# Side-chain replacements in an antibody against a bacillibactin transport regulator

The binder covers a largely helical surface on the bacillibactin transport regulator of Sphingobacterium spiritivorum, where aromatic and aliphatic side chains lie among charged ones and short loops. All structures and changes in binding described here come from computation, not experiment.

Target sequence: MVRAITGQSASNFIYQHLLAEAKSNLVQSDDTIAQIAARLRFSDQSYFGRFFRKHAGMTPAQFRQQHTQAI

Starting antibody Fv: VH: QVQLVQSGAEVKKPGASVKVSCKASGYNFRFFLINWVRQAPGQGLEWMGWIFPLIGETNYAQKVQGRVTMTADTSTSTAYMDLRSLRSDDTAVYYCARFPLTGGTSEEFLISVWGQGTTVTVSS VL: DIVMTQTPLSLSVTPGQPASISCKSSQSLLDSNGNTHLYWYLQKPGQPPQLLIYEVSNRASGVPDRFSGSGSGTDFTLKISRVEAEDVGIYYCMQDLNVPFTFGQGTKVEIK

Backbone model:
């Protein structure tokens, strides 16, 4: 039974994969948020930020800070 | 400019196959579904399936399951729909399309674009 | 499969008069996030379909404000406040809540 997972639309399926790509770029590179937004073909950084915050529950910068090693 | 450009019209015999191409430009091809929709003469729209180019995952309408293969070449930003074992009731205009995503937070996710259509005629 | 049922299937309208098209789905189009997966397309003669309305009531870019959508759950309506010659074509409702994605049968709108 996949009712809890499949209760989400096909569009949410797409959003989760795009989010996973964004998270990978944030953790595995030192690129700026603007560079990552551009690589993923967001029209500008603010659209990327809103997308990321909506789907991840925090800003890209907050996510990077929590998920990369300390200096 | 976002667009989808399809290959030209095809005339086929029953039992043959057809492969329709759909070249995308103006957006990140990897991250958005390509849907295939057909329309028989004088009839409504019938969804055939989609492909997600990022991972190559597909979902096919039951009616064409087993006869259709949808693929994507991310290096050329081109999607393909291969329909096998053609019959006369496969005569239709075939469209590729990108649909808007529900819950989109930016204009990039709300883009709707359809190819110009590819007429496939199956006759003996 | 979610069945999308449109009424009427054909509509002949005097220019400048209103038009109304109904779409019913066999199950609710509301998702777990509160979004409703209902879209309206217009297919003008000889053209591919074009998006008019997304998520029940939002006009797509460039769509005139004489087009409006409403409804909830399983019952939806597209209204054209003053039909113009360029509005001729076949109107489809569509859902993308579940695969297979499905369209209504279409409503042909023509000028009398």
């Amino acid at each position: 039974m996949v009712r809890a997972i499949t209760g989400q639309s096909a569009s949410n399926f797409i959003y989760q994969h795009l989010l996973a790509e964004a998270k990978s770029n944030l953790v595995q590179s030192d690129d700026t948020i603007a560079q990552i937004a551009a690589r993923l073909r967001f029209s500008d950084q603010s659209y990327f930020g809103r997308f990321f915050r909506k789907h991840a529950g925090m800003t890209p910068a907050q996510f990077r800070q929590q998920h990369t090693q300390a200096i | 400019q976002v667009q989808l450009v399809q290959s030209g019209a095809e005339v086929k015999k029953p039992g043959a196959s057809v492969k329709v191409s759909c070249k995308a430009s103006g957006y990140n091809f990897r991250f958005f579904l390509i849907n295939w929709v057909r329309q028989a003469p004088g009839q409504g729209l019938e969804w055939m399936g989609w492909i997600f180019p990022l991972i190559g995952e597909t979902n096919y309408a039951q009616k064409v399951q087993g006869r259709v293969t949808m693929t994507a070449d991310t290096s050329t930003s081109t999607a393909y729909m291969d329909l096998r074992s053609l019959r006369s009731d496969d005569t239709a205009v075939y469209y590729c399309a990108r649909f808007p995503l529900t819950g989109g937070t930016s204009e990039e996710f709300l883009i709707s674009v359809w190819g110009q259509g590819t007429t496939v005629t199956v006759s003996s | 499969d979610i069945v999308m049922t449109q009424t009427p299937l054909s509509l002949s309208v005097t220019p400048g008069q209103p038009a109304s098209i109904s779409c019913k789905s066999s199950q609710s189009l509301l998702d777990s996030n509160g979004n409703t997966h209902l879209y309206w397309y217009l297919q003008k003669p000889g053209q591919p379909p074009q998006l008019l309305i997304y998520e029940v009531s939002n006009r797509a870019s460039g769509v005139p404000d004489r087009f409006s959508g409403s409804g909830s759950g399983t019952d939806f309506t597209l209204k054209i406040s003053r039909v113009e010659a360029e509005d001729v074509g076949i109107y489809y409702c569509m859902q993308d809540l579940n695969v297979p994605f499905t369209f209504g049968q279409g409503t042909k709108v023509e000028i009398k």

Heavy- and light-chain residues carry the prefixes H: and L:, target residues carry none, and numbering is sequential along each chain. Each step is compared with the baseline, the best design so far.

## Step 1: H:S106→I

H:S106, in CDR-H3, rests against Y47. With isoleucine there, predicted affinity seems unchanged. The larger side chain also reaches F42, without evident benefit, and is not kept.

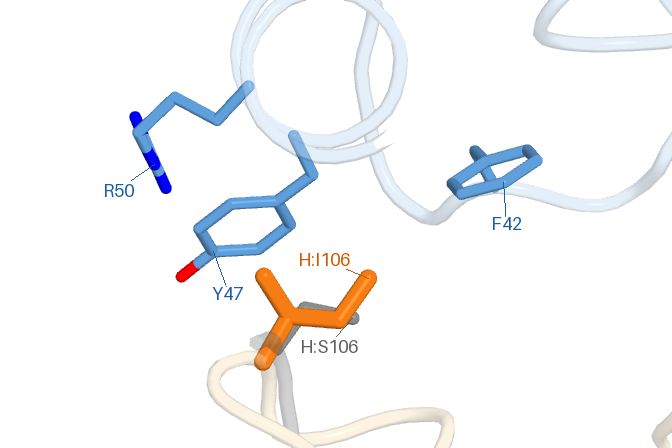
H:S106→I near F42, Y47 and R50, with the old side chain gray, the new one orange and target residues blue. Only one of the repeated predictions is pictured each time, with dashes for its possible hydrogen bonds; the discussion ignores those that don't recur across predictions.

## Step 2: H:Y27→Q

H:Y27, in CDR-H1, only grazes R41. With glutamine in place, modelled binding is about as strong as the baseline's. Glutamine packs against R41 and hydrogen-bonds to it, perhaps merely replacing bonds to water. Tyrosine stays.

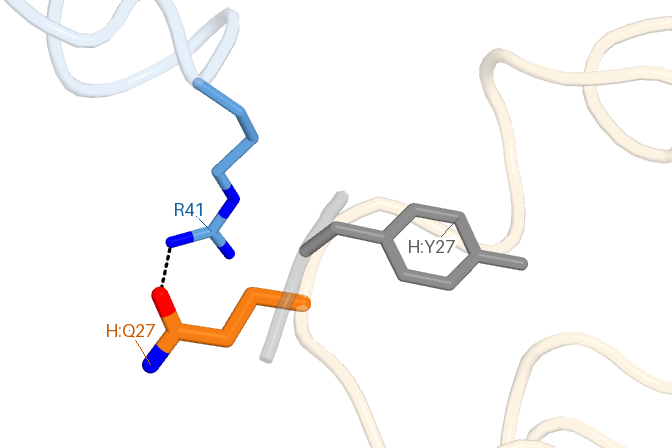
H:Y27→Q beside R41.

## Step 3: H:E108→D and L:L97→A

H:E108 in CDR-H3 brushes R41, while L:L97 in CDR-L3 skims S9 and A10. After both are shortened, the computed interface is plausibly more stable, and the pair enters the baseline.

H:D108 packs against F42 and S43 and hydrogen-bonds to the backbone and side chain of S43. L:A97 makes no lasting contact. Elsewhere, H:Y27 gains a backbone hydrogen bond to R41 and H:F31 leaves L40. The shorter acid may suit this loop, although neither replacement is tested alone.

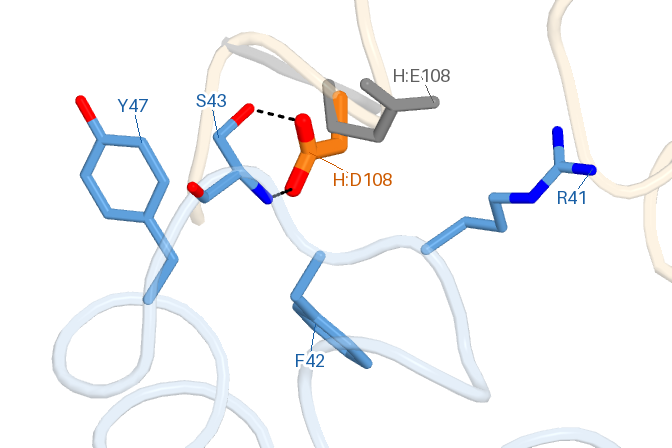
H:E108→D with R41, F42, S43 and Y47.

## Step 4: H:L101→Y

H:L101, in CDR-H3, lies against S11, I14 and Y15. The predicted result of tyrosine here is poorer binding, and leucine stays. No reliable pose emerges, possibly because a long, rigid ring cannot fit where leucine meets the helix.

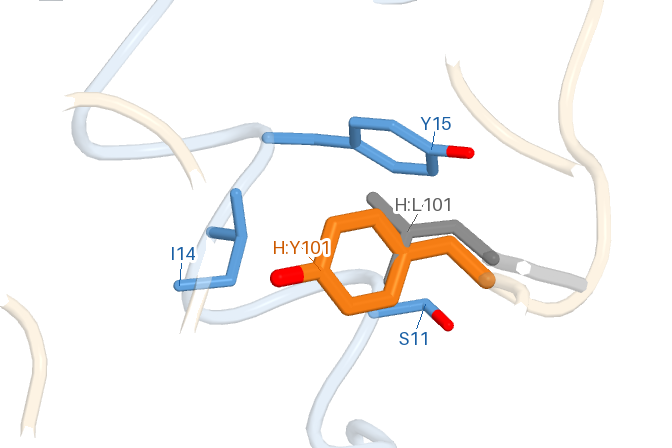
H:L101→Y with S11, I14 and Y15.

## Step 5: H:F52→W

H:F52, in CDR-H2, contacts F13, I14 and H17. The tryptophan variant is classed as reducing predicted affinity and is dropped. It keeps those partners, but H:W50 loses F13 and H:Y27 loses its bond to R41. The larger ring may disturb its neighbours in this particular design.

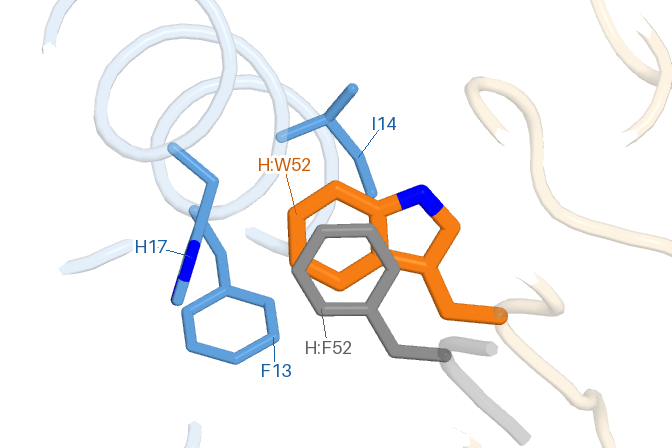
H:F52→W against F13, I14 and H17.

## Step 6: H:E107→P

H:E107, in CDR-H3, has no persistent target contact. The proline variant appears to have higher predicted affinity and becomes the baseline. Proline packs against Y47, and because its ring restricts the backbone, it may also hold the loop in a shape suited to binding.

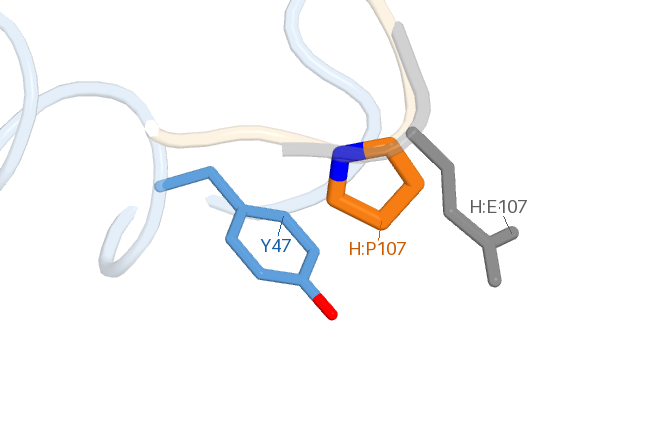
H:E107→P beside Y47.

## Step 7: H:Y27→L and H:F52→Y

H:Y27 makes a backbone hydrogen bond to R41, and H:F52 sits against F13, I14 and H17. With leucine and tyrosine in their places, expected binding is about level, so the baseline stands. H:L27 hardly reaches R41, while H:Y52 retains the ring's contacts, suggesting room for a hydroxyl.

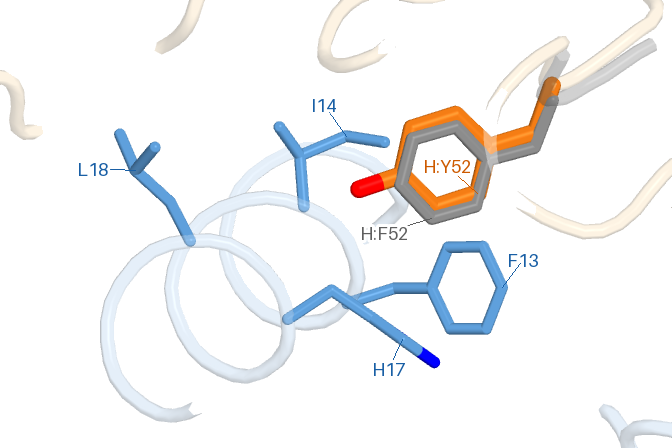
H:F52→Y with F13, I14, H17 and L18.

## Step 8: H:N28→E and H:G104→F

H:N28 in CDR-H1 leans on R41, and H:G104 in CDR-H3 makes a backbone hydrogen bond to Y15. The modelled interface after both replacements is plausibly less stable, and neither is kept.

H:E28 still packs against R41, without forming a salt bridge. H:F104 meets Y15, L18 and F51, but the pose shifts: H:L101 trades S11 and Y15 for A10, and H:G103 loses its backbone bond to K54. The bulky ring may displace the loop, though its effect is not isolated.

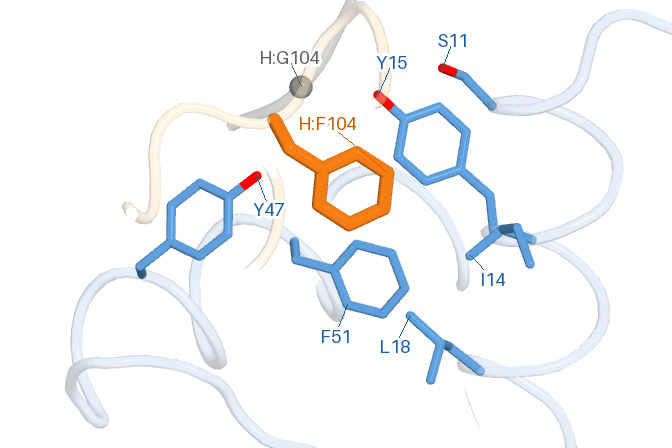
H:G104→F among S11, I14, Y15, L18, Y47 and F51.

## Step 9: H:Y27→R

Arginine replaces H:Y27, whose link to R41 is a backbone hydrogen bond. On balance, predicted binding is unaffected, and tyrosine stays. Arginine keeps the bond and packs against R41. As with glutamine, the side chain's identity seems to matter little.

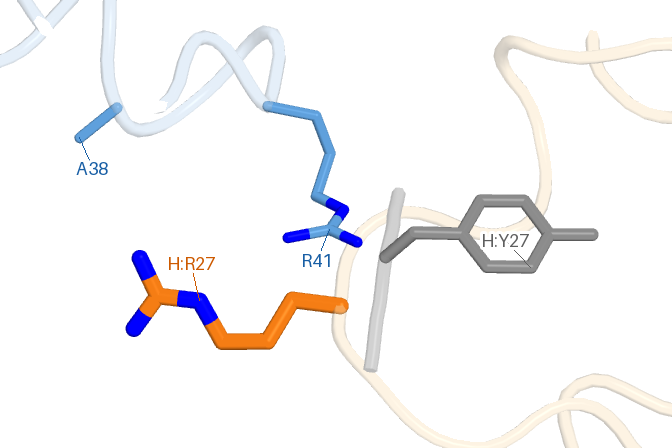
H:Y27→R near A38 and R41, with the old binder laid onto the new pose.

## Step 10: H:T102→S

H:T102, in CDR-H3, makes backbone hydrogen bonds to S11 and Y15. Serine is computed to be affinity-enhancing and joins the baseline.

Those bonds persist while other contacts rearrange. H:G26 bonds to R41, H:F32 reaches I14 and H:W50 reaches A4, whereas H:I55 leaves H17, H:L101 leaves S11 and L:F101 leaves A10. Removing a methyl group may let the antibody settle differently, but the local contacts do not explain the gain.

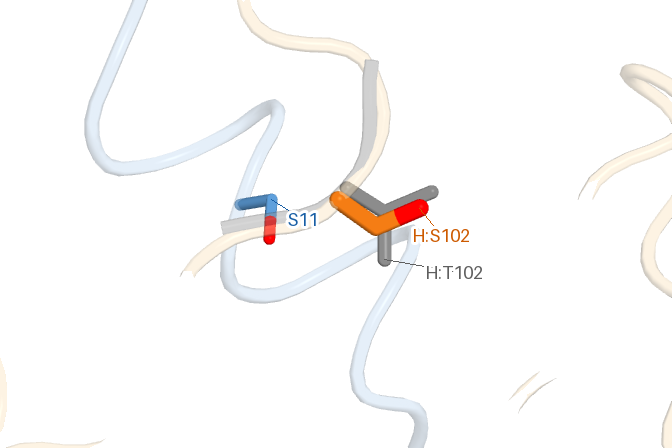
H:T102→S beside S11.

## Step 11: H:L101→D and L:D31→K

H:L101 now packs against I14 and Y15, and L:D31, in CDR-L1, against Q8. With aspartate and lysine respectively, predicted affinity appears far lower, and both are discarded. No credible pose remains. Burying a charge against nonpolar side chains is probably costly, though the light-chain charge reversal may contribute.

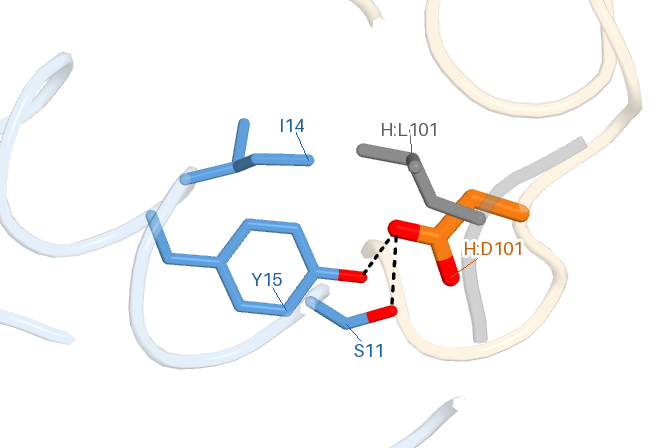
H:L101→D with S11, I14 and Y15.

## Step 12: H:Y27→L and H:L54→R

In this baseline H:Y27 just brushes R41, while H:L54, in CDR-H2, rests on H17. With leucine and arginine in place, modelled binding is weaker, and the baseline stands.

H:L27 has no stable contact. H:R54 forms a salt bridge with E21, but the pose moves, H:R30 loses its own bridge to E21, H:F31 leaves H17 and H:G26 loses R41. The arginines may be competing for the same acid.

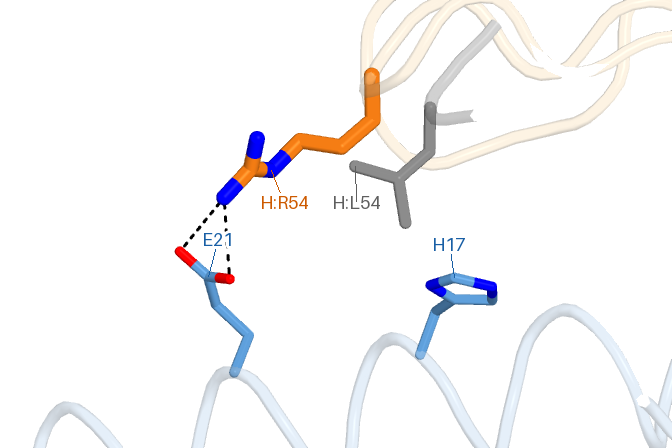
H:L54→R near H17 and E21.

## Step 13: H:G104→A and L:V99→L

H:G104 bonds through the backbone to Y15. L:V99, in CDR-L3, packs against I5 and shares a main-chain hydrogen bond with it. After these replacements the predicted interface is plausibly more stable, and both are carried forward.

Both positions keep their contacts, while H:T105 exchanges a hydrogen bond to the F51 backbone for packing against F51. Alanine may steady the loop and leucine may fit I5 better, but their contributions cannot be separated.

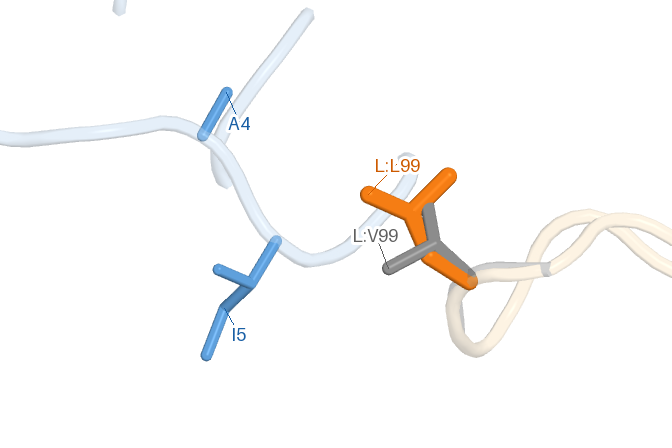
L:V99→L beside A4 and I5.

## Step 14: H:L101→R and H:D108→I

H:L101 lies on I14 and Y15, and H:D108 packs against F42 and S43 while hydrogen-bonding to the latter. The computed result of arginine and isoleucine is much poorer binding, so neither is kept. The variant has no dependable pose. It brings charge to a nonpolar patch and removes the carboxylate facing S43, and either could be responsible.

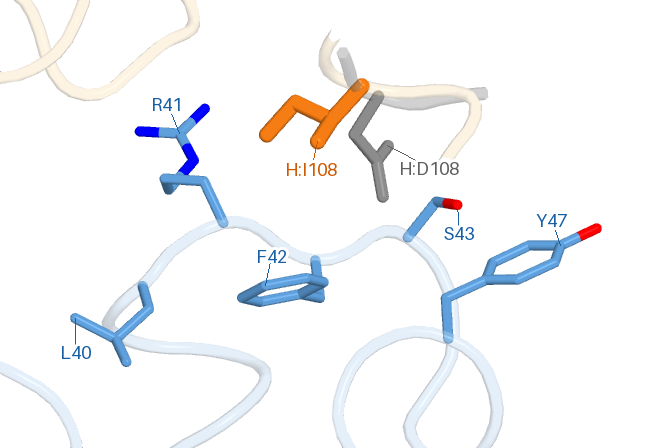
H:D108→I near R41, F42, S43 and Y47, with the variant laid onto the earlier design's pose.

## Step 15: H:L101→G and H:D108→G

The same residues, facing I14 and Y15 and the F42–S43 loop respectively, both become glycine. This variant is classed as sharply reducing predicted affinity and is set aside. Again no pose is convincing. Glycine cannot crowd the target, so lost contacts and a floppier CDR-H3 are likelier causes.

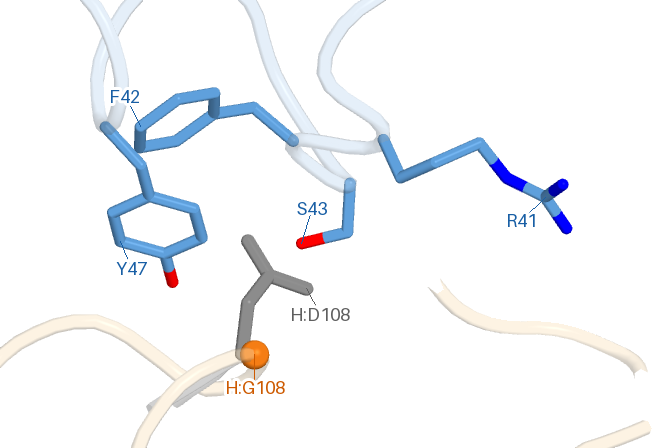
H:D108→G near R41, F42, S43 and Y47, with the variant laid onto the earlier design's pose.

## Step 16: H:A104→G and H:F109→A

H:A104 holds a backbone bond to Y15, and H:F109, also in CDR-H3, nestles among Y15, L18, F42 and F51. With glycine and alanine, predicted affinity seems much lower, and the baseline is retained.

Both new residues scarcely meet Y15, H:T105 loses F51 and K54, and H:G26 loses R41. Since earlier baselines tolerate H:G104, the emptied hydrophobic pocket is the likelier cause, although this step cannot prove it.

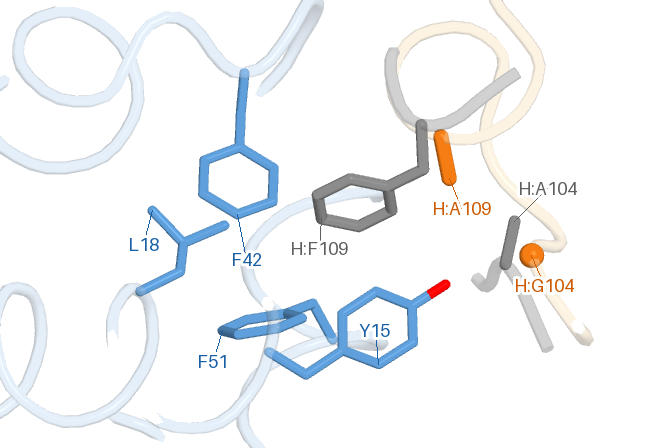
H:F109→A and H:A104→G with Y15, L18, F42 and F51.

## Step 17: H:F52→W

H:F52 still contacts F13, I14 and H17. With tryptophan in place in the current design, expected binding about matches the baseline's, and phenylalanine stays. Tryptophan keeps these partners, though H:I55 loses F13. The contrast with step 5 suggests that its cost depends on the surrounding design.

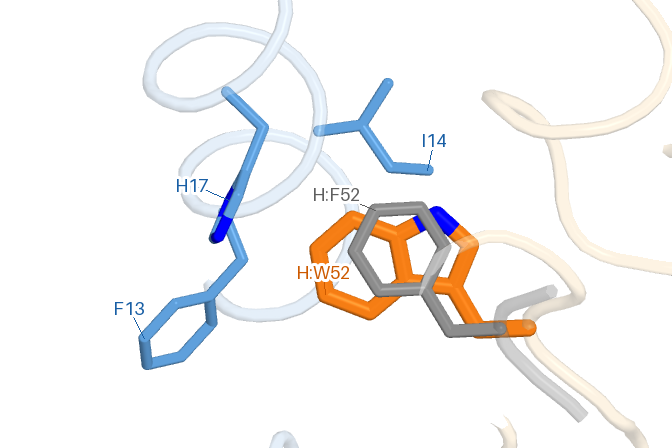
H:F52→W with F13, I14 and H17.

## Step 18: H:F52→N and H:D108→T

H:F52 covers F13, I14 and H17, while H:D108 engages F42 and S43. With asparagine and threonine, the modelled interface is plausibly less stable, and both are dropped.

H:N52 only grazes F13. H:T108 keeps F42 but bonds to the R41 backbone instead of S43. H:N28 also leaves R41, and L:L99 loses its main-chain bond to I5. Lost aromatic packing and lost bonding to S43 may both contribute.

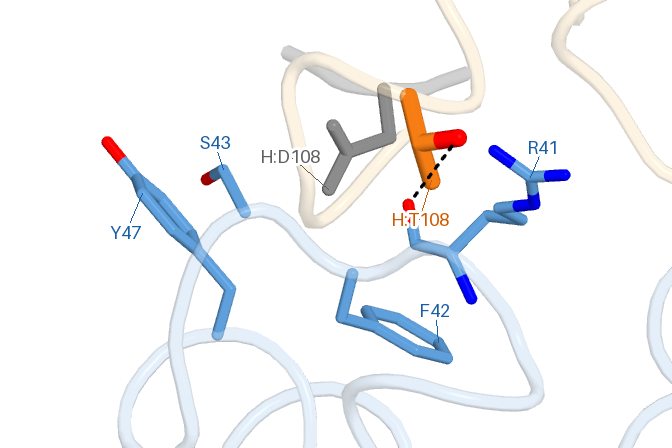
H:D108→T with R41, F42, S43 and Y47.

## The final design

The best design is the baseline from step 13, carrying H:T102→S, H:G104→A, H:E107→P, H:E108→D, L:L97→A and L:V99→L. It is predicted to bind far better than the starting antibody, with a confidently modelled interface.

Final sequence: VH: QVQLVQSGAEVKKPGASVKVSCKASGYNFRFFLINWVRQAPGQGLEWMGWIFPLIGETNYAQKVQGRVTMTADTSTSTAYMDLRSLRSDDTAVYYCARFPLSGATSPDFLISVWGQGTTVTVSS VL: DIVMTQTPLSLSVTPGQPASISCKSSQSLLDSNGNTHLYWYLQKPGQPPQLLIYEVSNRASGVPDRFSGSGSGTDFTLKISRVEAEDVGIYYCMQDANLPFTFGQGTKVEIK

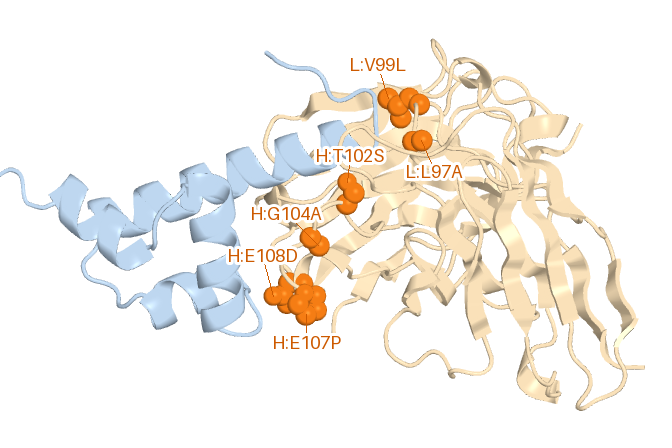
The final complex, with the target pale blue, the binder pale orange and side chains that differ from the start as orange spheres.

## What this target wants from a binder

The predictions favor an interface centred on CDR-H3, with leucine at H:101 against I14 and Y15 and phenylalanine at H:109 among Y15, L18, F42 and F51. They favor small residues at H:102 and H:104, where the backbone bonds to the target, proline at H:107 against Y47, and aspartate at H:108 facing S43. The support for H:104, H:108 and H:109 comes only from paired replacements.

Around this core, the models favor an aromatic ring at H:52 over F13, I14 and H17, with no gain from exceeding phenylalanine. They retain the salt bridge from H:R30 to E21 and an aliphatic residue at L:99 against I5. Extra contacts at H:27 or H:106 bring no predicted benefit.

The predictions disfavor tyrosine at H:101 and, within paired replacements, charge or glycine there, bulk at H:104, small side chains at H:52 or H:109, and arginine at H:54 vying for E21.